Biochemist: Which surface of the target, nuclear transport factor 2 from Passeriformes, does this 88-residue minibinder cover?

The target sequence: MGDKPIWEQIGSSFVQHYYQLFDADRTQLGAIYIDASCLTWEGQQFQGKAAIVEKLTSLPFQKIQHSITAQDHQPTPDSCILSMVVGQLKADEDPIMGFHQIFLLKNINDAWVCTNDMFRLALHNFG

The starting binder: SGEAARLEREIAETRARIARGTAHAIAVVERMIGFKRQLMAIGLDSPSPEAQRVRRQLAQAREEYRQAVEHIRRLIEELQRLKRELAQ

Predicted complex (target, then binder):
Amino acid sequence: MGDKPIWEQIGSSFVQHYYQLFDADRTQLGAIYIDASCLTWEGQQFQGKAAIVEKLTSLPFQKIQHSITAQDHQPTPDSCILSMVVGQLKADEDPIMGFHQIFLLKNINDAWVCTNDMFRLALHNFG
Amino acid sequence: SGEAARLEREIAETRARIARGTAHAIAVVERMIGFKRQLMAIGLDSPSPEAQRVRRQLAQAREEYRQAVEHIRRLIEELQRLKRELAQ
Repeated sequence: MGDKPIWEQIGSSFVQHYYQLFDADRTQLGAIYIDASCLTWEGQQFQGKAAIVEKLTSLPFQKIQHSITAQDHQPTPDSCILSMVVGQLKADEDPIMGFHQIFLLKNINDAWVCTNDMFRLALHNFG
Repeated sequence: SGEAARLEREIAETRARIARGTAHAIAVVERMIGFKRQLMAIGLDSPSPEAQRVRRQLAQAREEYRQAVEHIRRLIEELQRLKRELAQ
């Protein structure tokens, strides 16, 4: 439907593609990032496409499946898209774990790339 | 003192237990990741006694995580019960 704002359409499409690619072959995620990109993974920072892809490919699992529970998307004043994902993942035979992830998306040469990426496993918070 | 003061003390203690349980669950996940890295270095399908030990440690860590999460859930339920009791 064309009823959703353009930033929601772009953000949701990016997020769907990101996890499809991540789950299928995360060694190909280099096209998602640029040399200026920054990843924070569980509080550790990785600067640049090469370091980010190295970190993601070094994660110790063979199989993973992400499932999106909720997502929100906002346009920024400088024409980027801020995307927030809440979901669950299952890596190998591990128990299902929740996660939160935030992407900042920028259009460069007619392609949407991620310039900022923050990921944390989410422990349940009922309080 | 009184009933309200006792409940407030129990609420504070239960919150502290939730925080410690959360830190423990995170530590268990870090151990699971470590064991998975060890297994990849040895060979995921290796029949060696070393690989067998790491698989057992990984299975134990997976179970410990499940138990840690269940414990946190019970503490959160207790916290909610105490809060309702205090509001009365």

Structural biologist: Mostly loops, with a little strand. The binder's two helices lie across the target's P60 to Q62, the acidic run of D92, E93 and D94, and the nonpolar P95, M97, L123 and F126. All the structures and binding outcomes here are computed predictions, with no measurement behind them.

Biochemist: Each trial is compared with the best design so far, the template. What does R to K at position 66 do to the starting binder?

Structural biologist: Predicted affinity is about level, so the template stays. On helix 2, lysine rests against the target's P95 just as arginine does. Both offer a long, flexible stem with a positive tip.

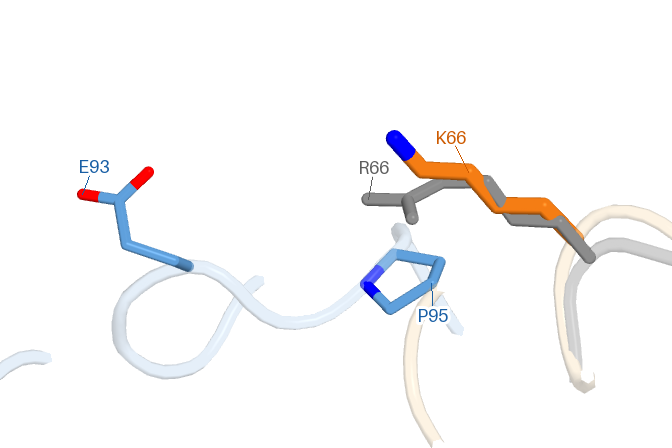
R to K at position 66 by target E93 and P95, with the old side chain gray, the new one orange and target residues blue. Here and below, any dashes link polar atoms that lie close in one sampled model; a bond that most other predictions lack is treated as absent in the text.

Biochemist: And V to L at position 29?

Structural biologist: It comes out behind in the prediction. The binder's V29, on helix 1, sits against target M97, while the leucine variant has no reliable placement. Its extra carbon may be hard to accommodate.

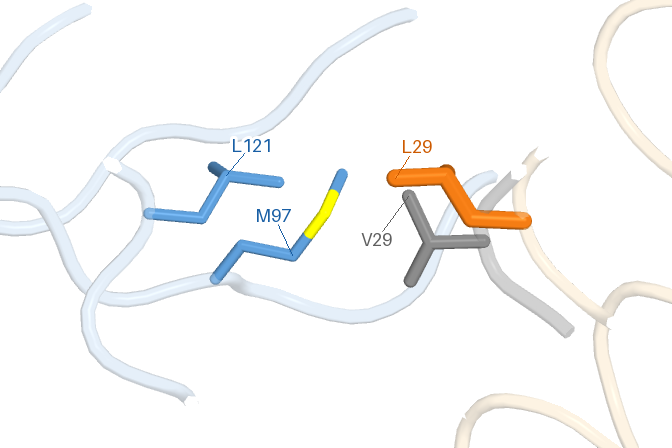
V to L at position 29, with target M97 and L121.

Biochemist: What about M to R at position 32 with L to D at position 44?

Structural biologist: Predicted affinity falls sharply. In the template, M32 lies against target D94 and M97, and L44, in the binder's loop, meets target Q62. The variant cannot be placed with confidence. Putting charges at two nonpolar positions may be costly, but their effects cannot be separated.

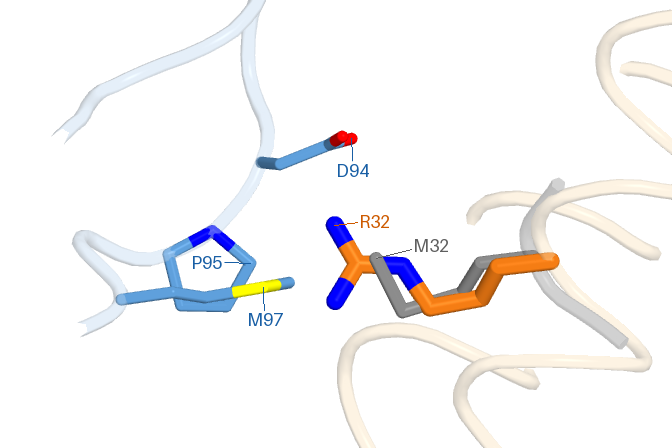
M to R at position 32, laid onto the template's pose, with target D94, P95 and M97.

Biochemist: How does R to E at position 62 fare with R to Q at position 73?

Structural biologist: That is expected to be a far weaker binder, and its binding mode is uncertain. Binder R62 lies along target E93 to P95 and forms a salt bridge with D94, whereas binder R73 has no steady contact. I suspect the acidic loop repels glutamate, though this trial doesn't isolate it.

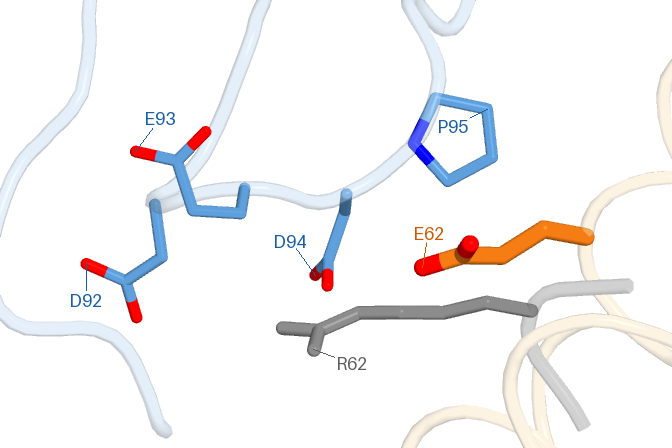
R to E at position 62, with target D92 to P95.

Biochemist: What happens with R to N at position 66?

Structural biologist: It is inferior by the score, and no dependable complex emerges. Short, polar asparagine may be unable to cover target P95 as arginine's stem does.

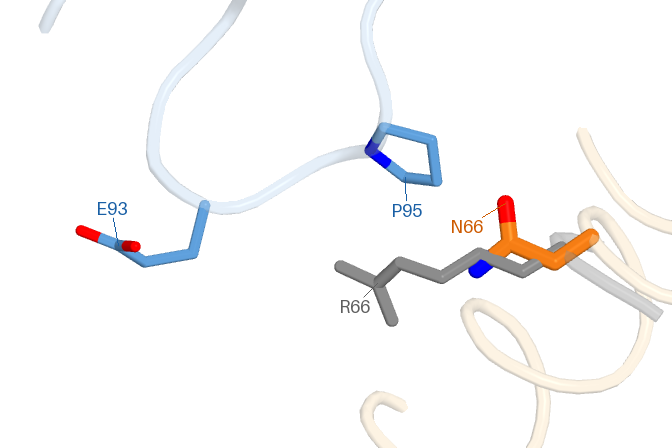
R to N at position 66, with target E93 and P95.

Biochemist: And I to M at position 33?

Structural biologist: Predicted affinity rises, and this becomes the template. Isoleucine only grazes target P60, while methionine settles against it, probably because its unbranched chain reaches farther. An unfavorable approach between two positive charges, binder R37 and target K55, also disappears.

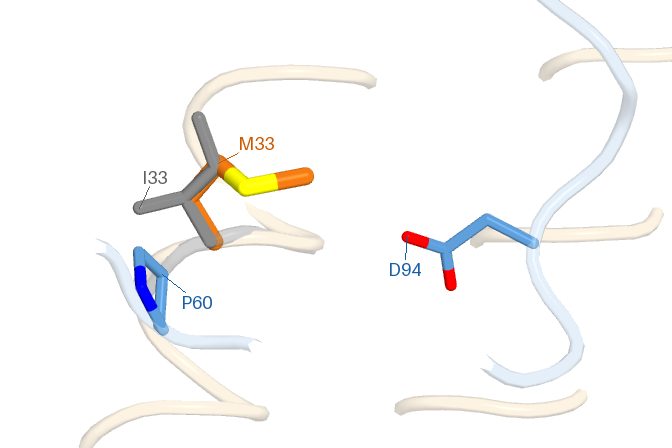
I to M at position 33, with target P60 and D94.

Biochemist: On that template, what does M to N at position 32 do?

Structural biologist: It is predicted to bind much more weakly. Asparagine hydrogen-bonds to target D94 but gives up methionine's packing against D94 and M97. Binder I72 replaces T22 against target H124, and binder R66 leaves target P95. The hydrogen bond seems poor compensation for the lost packing.

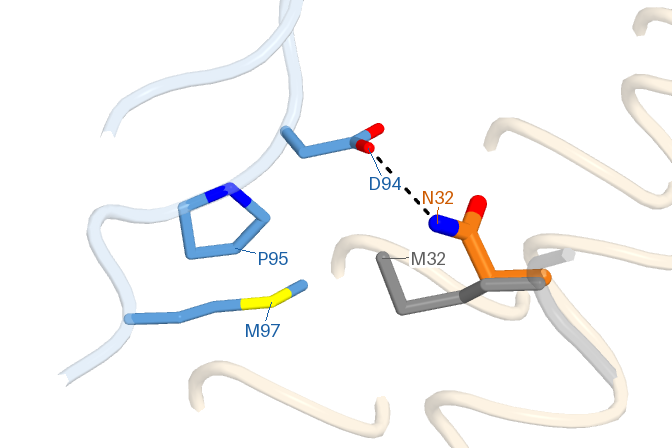
M to N at position 32, with target D94, P95 and M97.

Biochemist: And M to L at position 32?

Structural biologist: The prediction is essentially a tie, so methionine stays. Leucine only brushes target D94 and M97, and binder T22 loses touch with target H124. Beside the asparagine result, this suggests that nonpolar character matters more here than close packing.

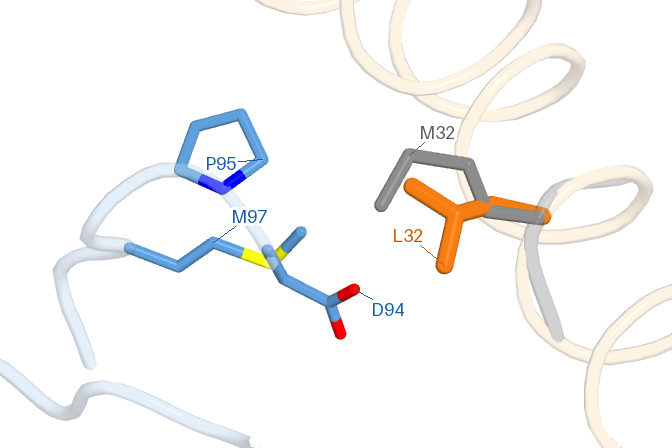
M to L at position 32, with target D94, P95 and M97.

Biochemist: What about T to L at position 22 with R to I at position 62?

Structural biologist: The pair comes out behind in the prediction. Leucine meets target H124 as threonine does. Isoleucine keeps target P95 but loses arginine's salt bridge to D94 and the hydrogen bond it makes to the E93 backbone in this template. Binder K36 also stops packing against target D92 and D94. The losses point toward position 62, without proving it responsible.

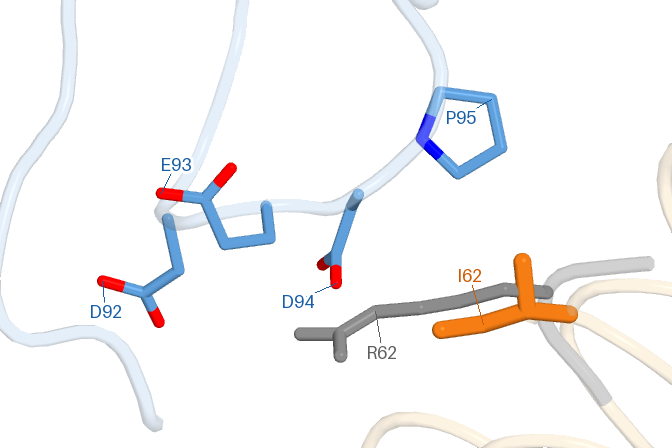
R to I at position 62, with target D92 to P95.

Biochemist: How does T to R at position 22 fare?

Structural biologist: Predicted affinity hardly moves, and threonine stays. Arginine trades contact with target H124 for a hydrogen bond to the L123 backbone. Binder V29 gains target L121 and binder M33 gains target L59, but binder R37 again nears the target's positive K55. The gains and costs may cancel.

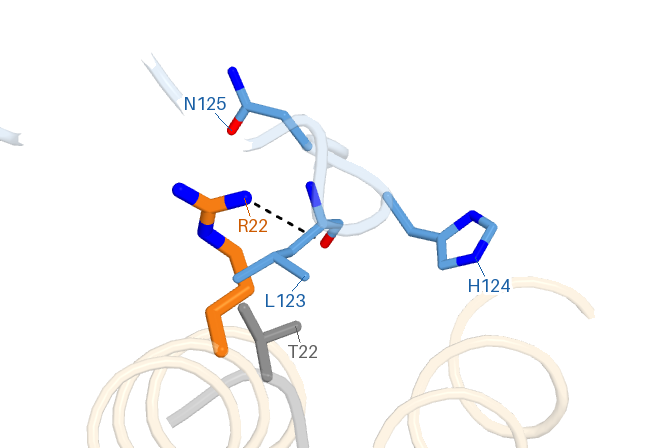
T to R at position 22, with target L123, H124 and N125.

Biochemist: And R to V at position 15 with R to E at position 62?

Structural biologist: It is far inferior by the score, with no trustworthy placement. Binder R15 only skims target G127, so it has little contact to lose. The likelier cause is again a negative charge where arginine paired with target D94.

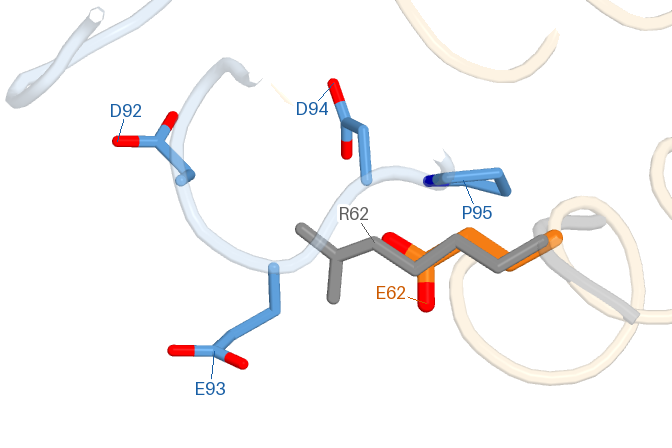
R to E at position 62, laid onto the template's pose, with target D92 to P95.

Biochemist: How about R to W at position 66?

Structural biologist: It is predicted to bind more weakly, so arginine stays. Tryptophan rests against target P95 as arginine does, so the contacts don't account for the drop. With lysine tolerated and asparagine behind, a flexible, positive side chain may be what suits this spot beside the target's acidic loop.

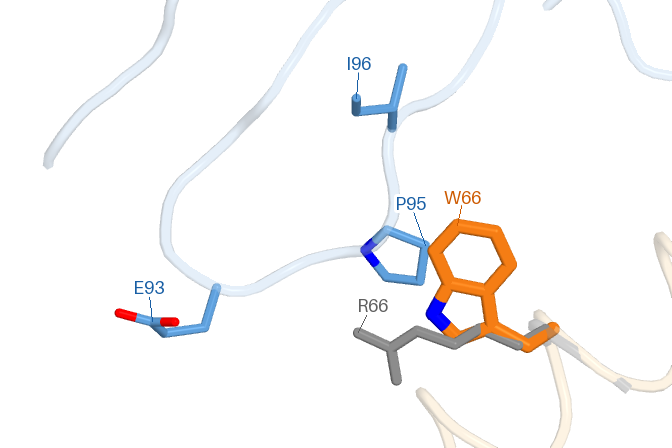
R to W at position 66, with target E93, P95 and I96.

Biochemist: What does R to G at position 62 do alone?

Structural biologist: Predicted affinity falls steeply, and the binder's position becomes uncertain. This isolates the importance of its R62. Glycine has no side chain to offer target E93, D94 or P95, and it may also loosen helix 2.

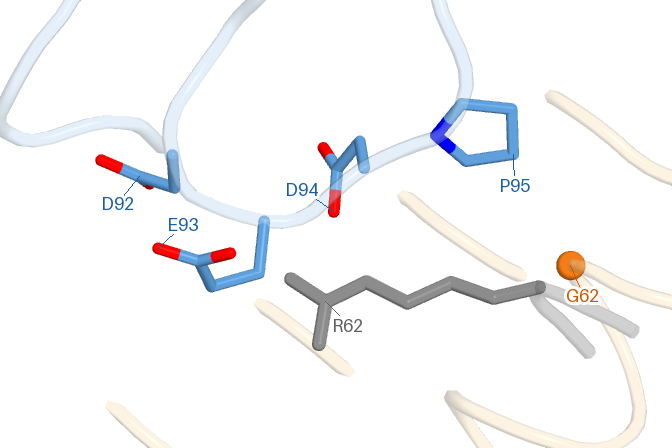
R to G at position 62, with target D92 to P95.

Biochemist: What about R to A at position 20 with I to R at position 26?

Structural biologist: The two designs are roughly even in the prediction, so neither substitution is kept. Position 20 has no steady contact either way. At position 26, arginine preserves isoleucine's packing against target L123 and adds a salt bridge to target E42, but the target's nearby R120 may offset that attraction.

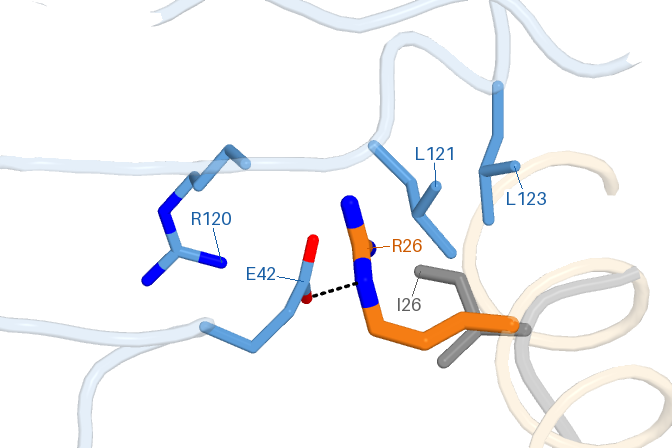
I to R at position 26, with target E42, R120, L121 and L123.

Biochemist: And Y to V at position 65?

Structural biologist: It is predicted to bind more tightly and becomes the template. Tyrosine on helix 2 touches target P95, M97 and L123, while valine touches only P95. The contacts don't explain the gain, though removing a bulky ring might let the helices seat more comfortably.

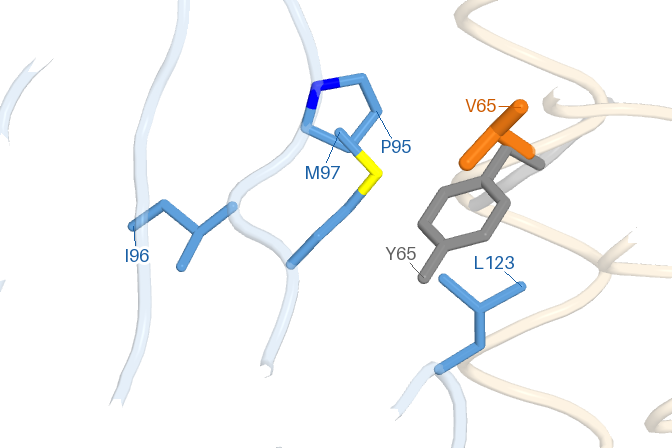
Y to V at position 65, with target P95, I96, M97 and L123.

Biochemist: How about V to L at position 29 with M to Y at position 32?

Structural biologist: That comes out far behind in the prediction. In the template, V29 meets target M97 and L123, and M32 meets target D94. The variant yields no convincing complex. Enlarging two neighbors on one helix face may crowd the interface.

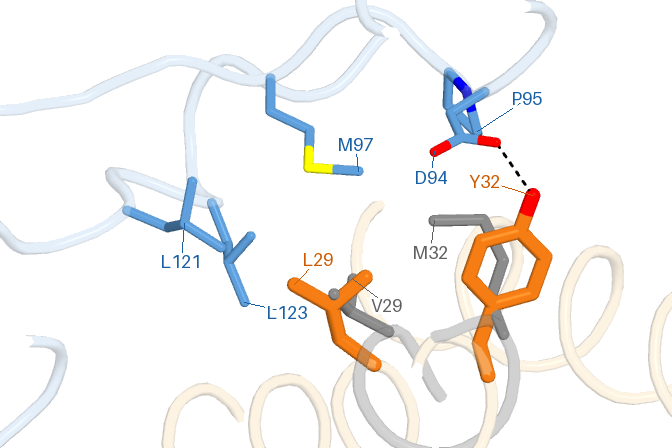
V to L at position 29 and M to Y at position 32, with target D94, P95, M97, L121 and L123.

Biochemist: What happens with V to Q at position 69 and I to S at position 76?

Structural biologist: The pair is superior by the score, and both enter the template. Valine's contact with target F126 gives way to a hydrogen bond from glutamine to the target's I96 backbone. Isoleucine's contact with target H124 gives way to one from serine to the N125 backbone. Binder M32 also regains target M97, and binder M33 reaches target F61. Satisfying backbone polar groups may help, but neither substitution can take the credit alone.

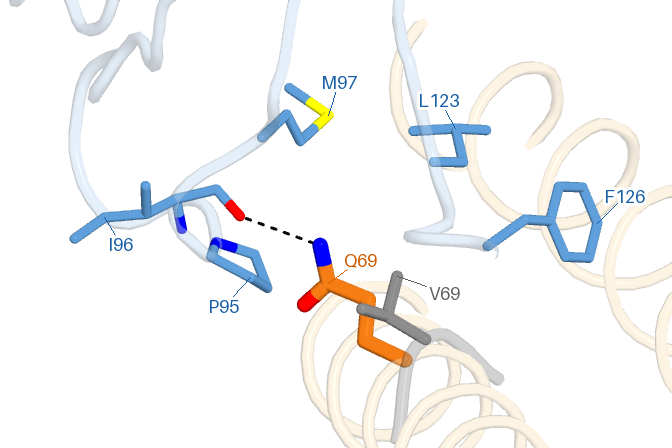
V to Q at position 69, with target P95, I96, M97, L123 and F126.

Biochemist: And V to L at position 29 on this template?

Structural biologist: It is expected to be a weaker binder. Leucine keeps target M97 but exchanges L123 for L121. Binder T22 loses target H124, and binder M32 loses target M97, suggesting that the larger side chain disturbs the seating of helix 1.

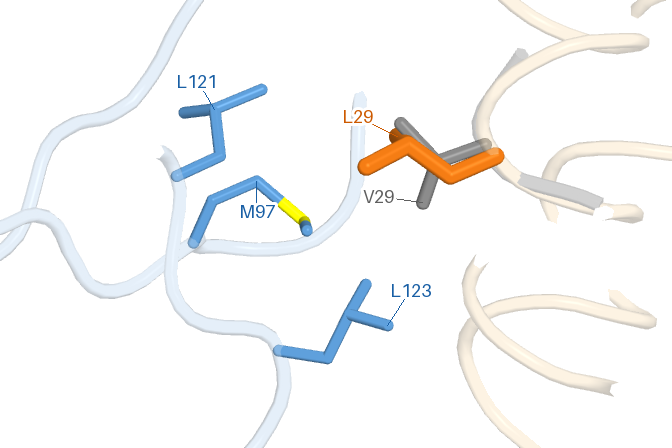
V to L at position 29, with target M97, L121 and L123.

Biochemist: Which design is best overall?

Structural biologist: The one carrying I to M at position 33, Y to V at position 65, V to Q at position 69 and I to S at position 76. It is predicted to bind far more tightly than the start, with a confidently modelled interface.

Its sequence: SGEAARLEREIAETRARIARGTAHAIAVVERMMGFKRQLMAIGLDSPSPEAQRVRRQLAQAREEVRQAQEHIRRLSEELQRLKRELAQ

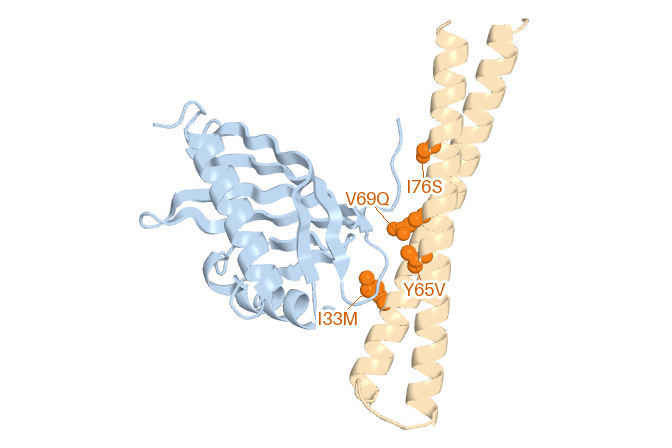
The final complex, with the target pale blue, the binder pale orange and side chains that differ from the start as orange spheres.

Biochemist: So what does this target want from a binder?

Structural biologist: The predictions favor positive charge facing the acidic loop. Binder R62 pairs with target D94, and every variant replacing it falls behind. Binder K36 pairs with target D92 and D94, though no trial varies it.

Along helix 1, they favor nonpolar side chains of suitable size: valine at position 29 against target M97 and L123, methionine or leucine at 32, and methionine at 33 near target P60 and F61. Positions 22 and 26 appear to tolerate arginine.

On helix 2, they favor compact valine at 65 and arginine or lysine at 66, both beside target P95. Glutamine at 69 and serine at 76, tested only together, supply hydrogen bonds to the target's backbone.

By these predictions, the things to avoid are losing the arginine at 62, leucine at 29, asparagine at 32, and asparagine or tryptophan at 66. Arginine and tyrosine at 32 are also suspect, though each is seen only alongside another substitution.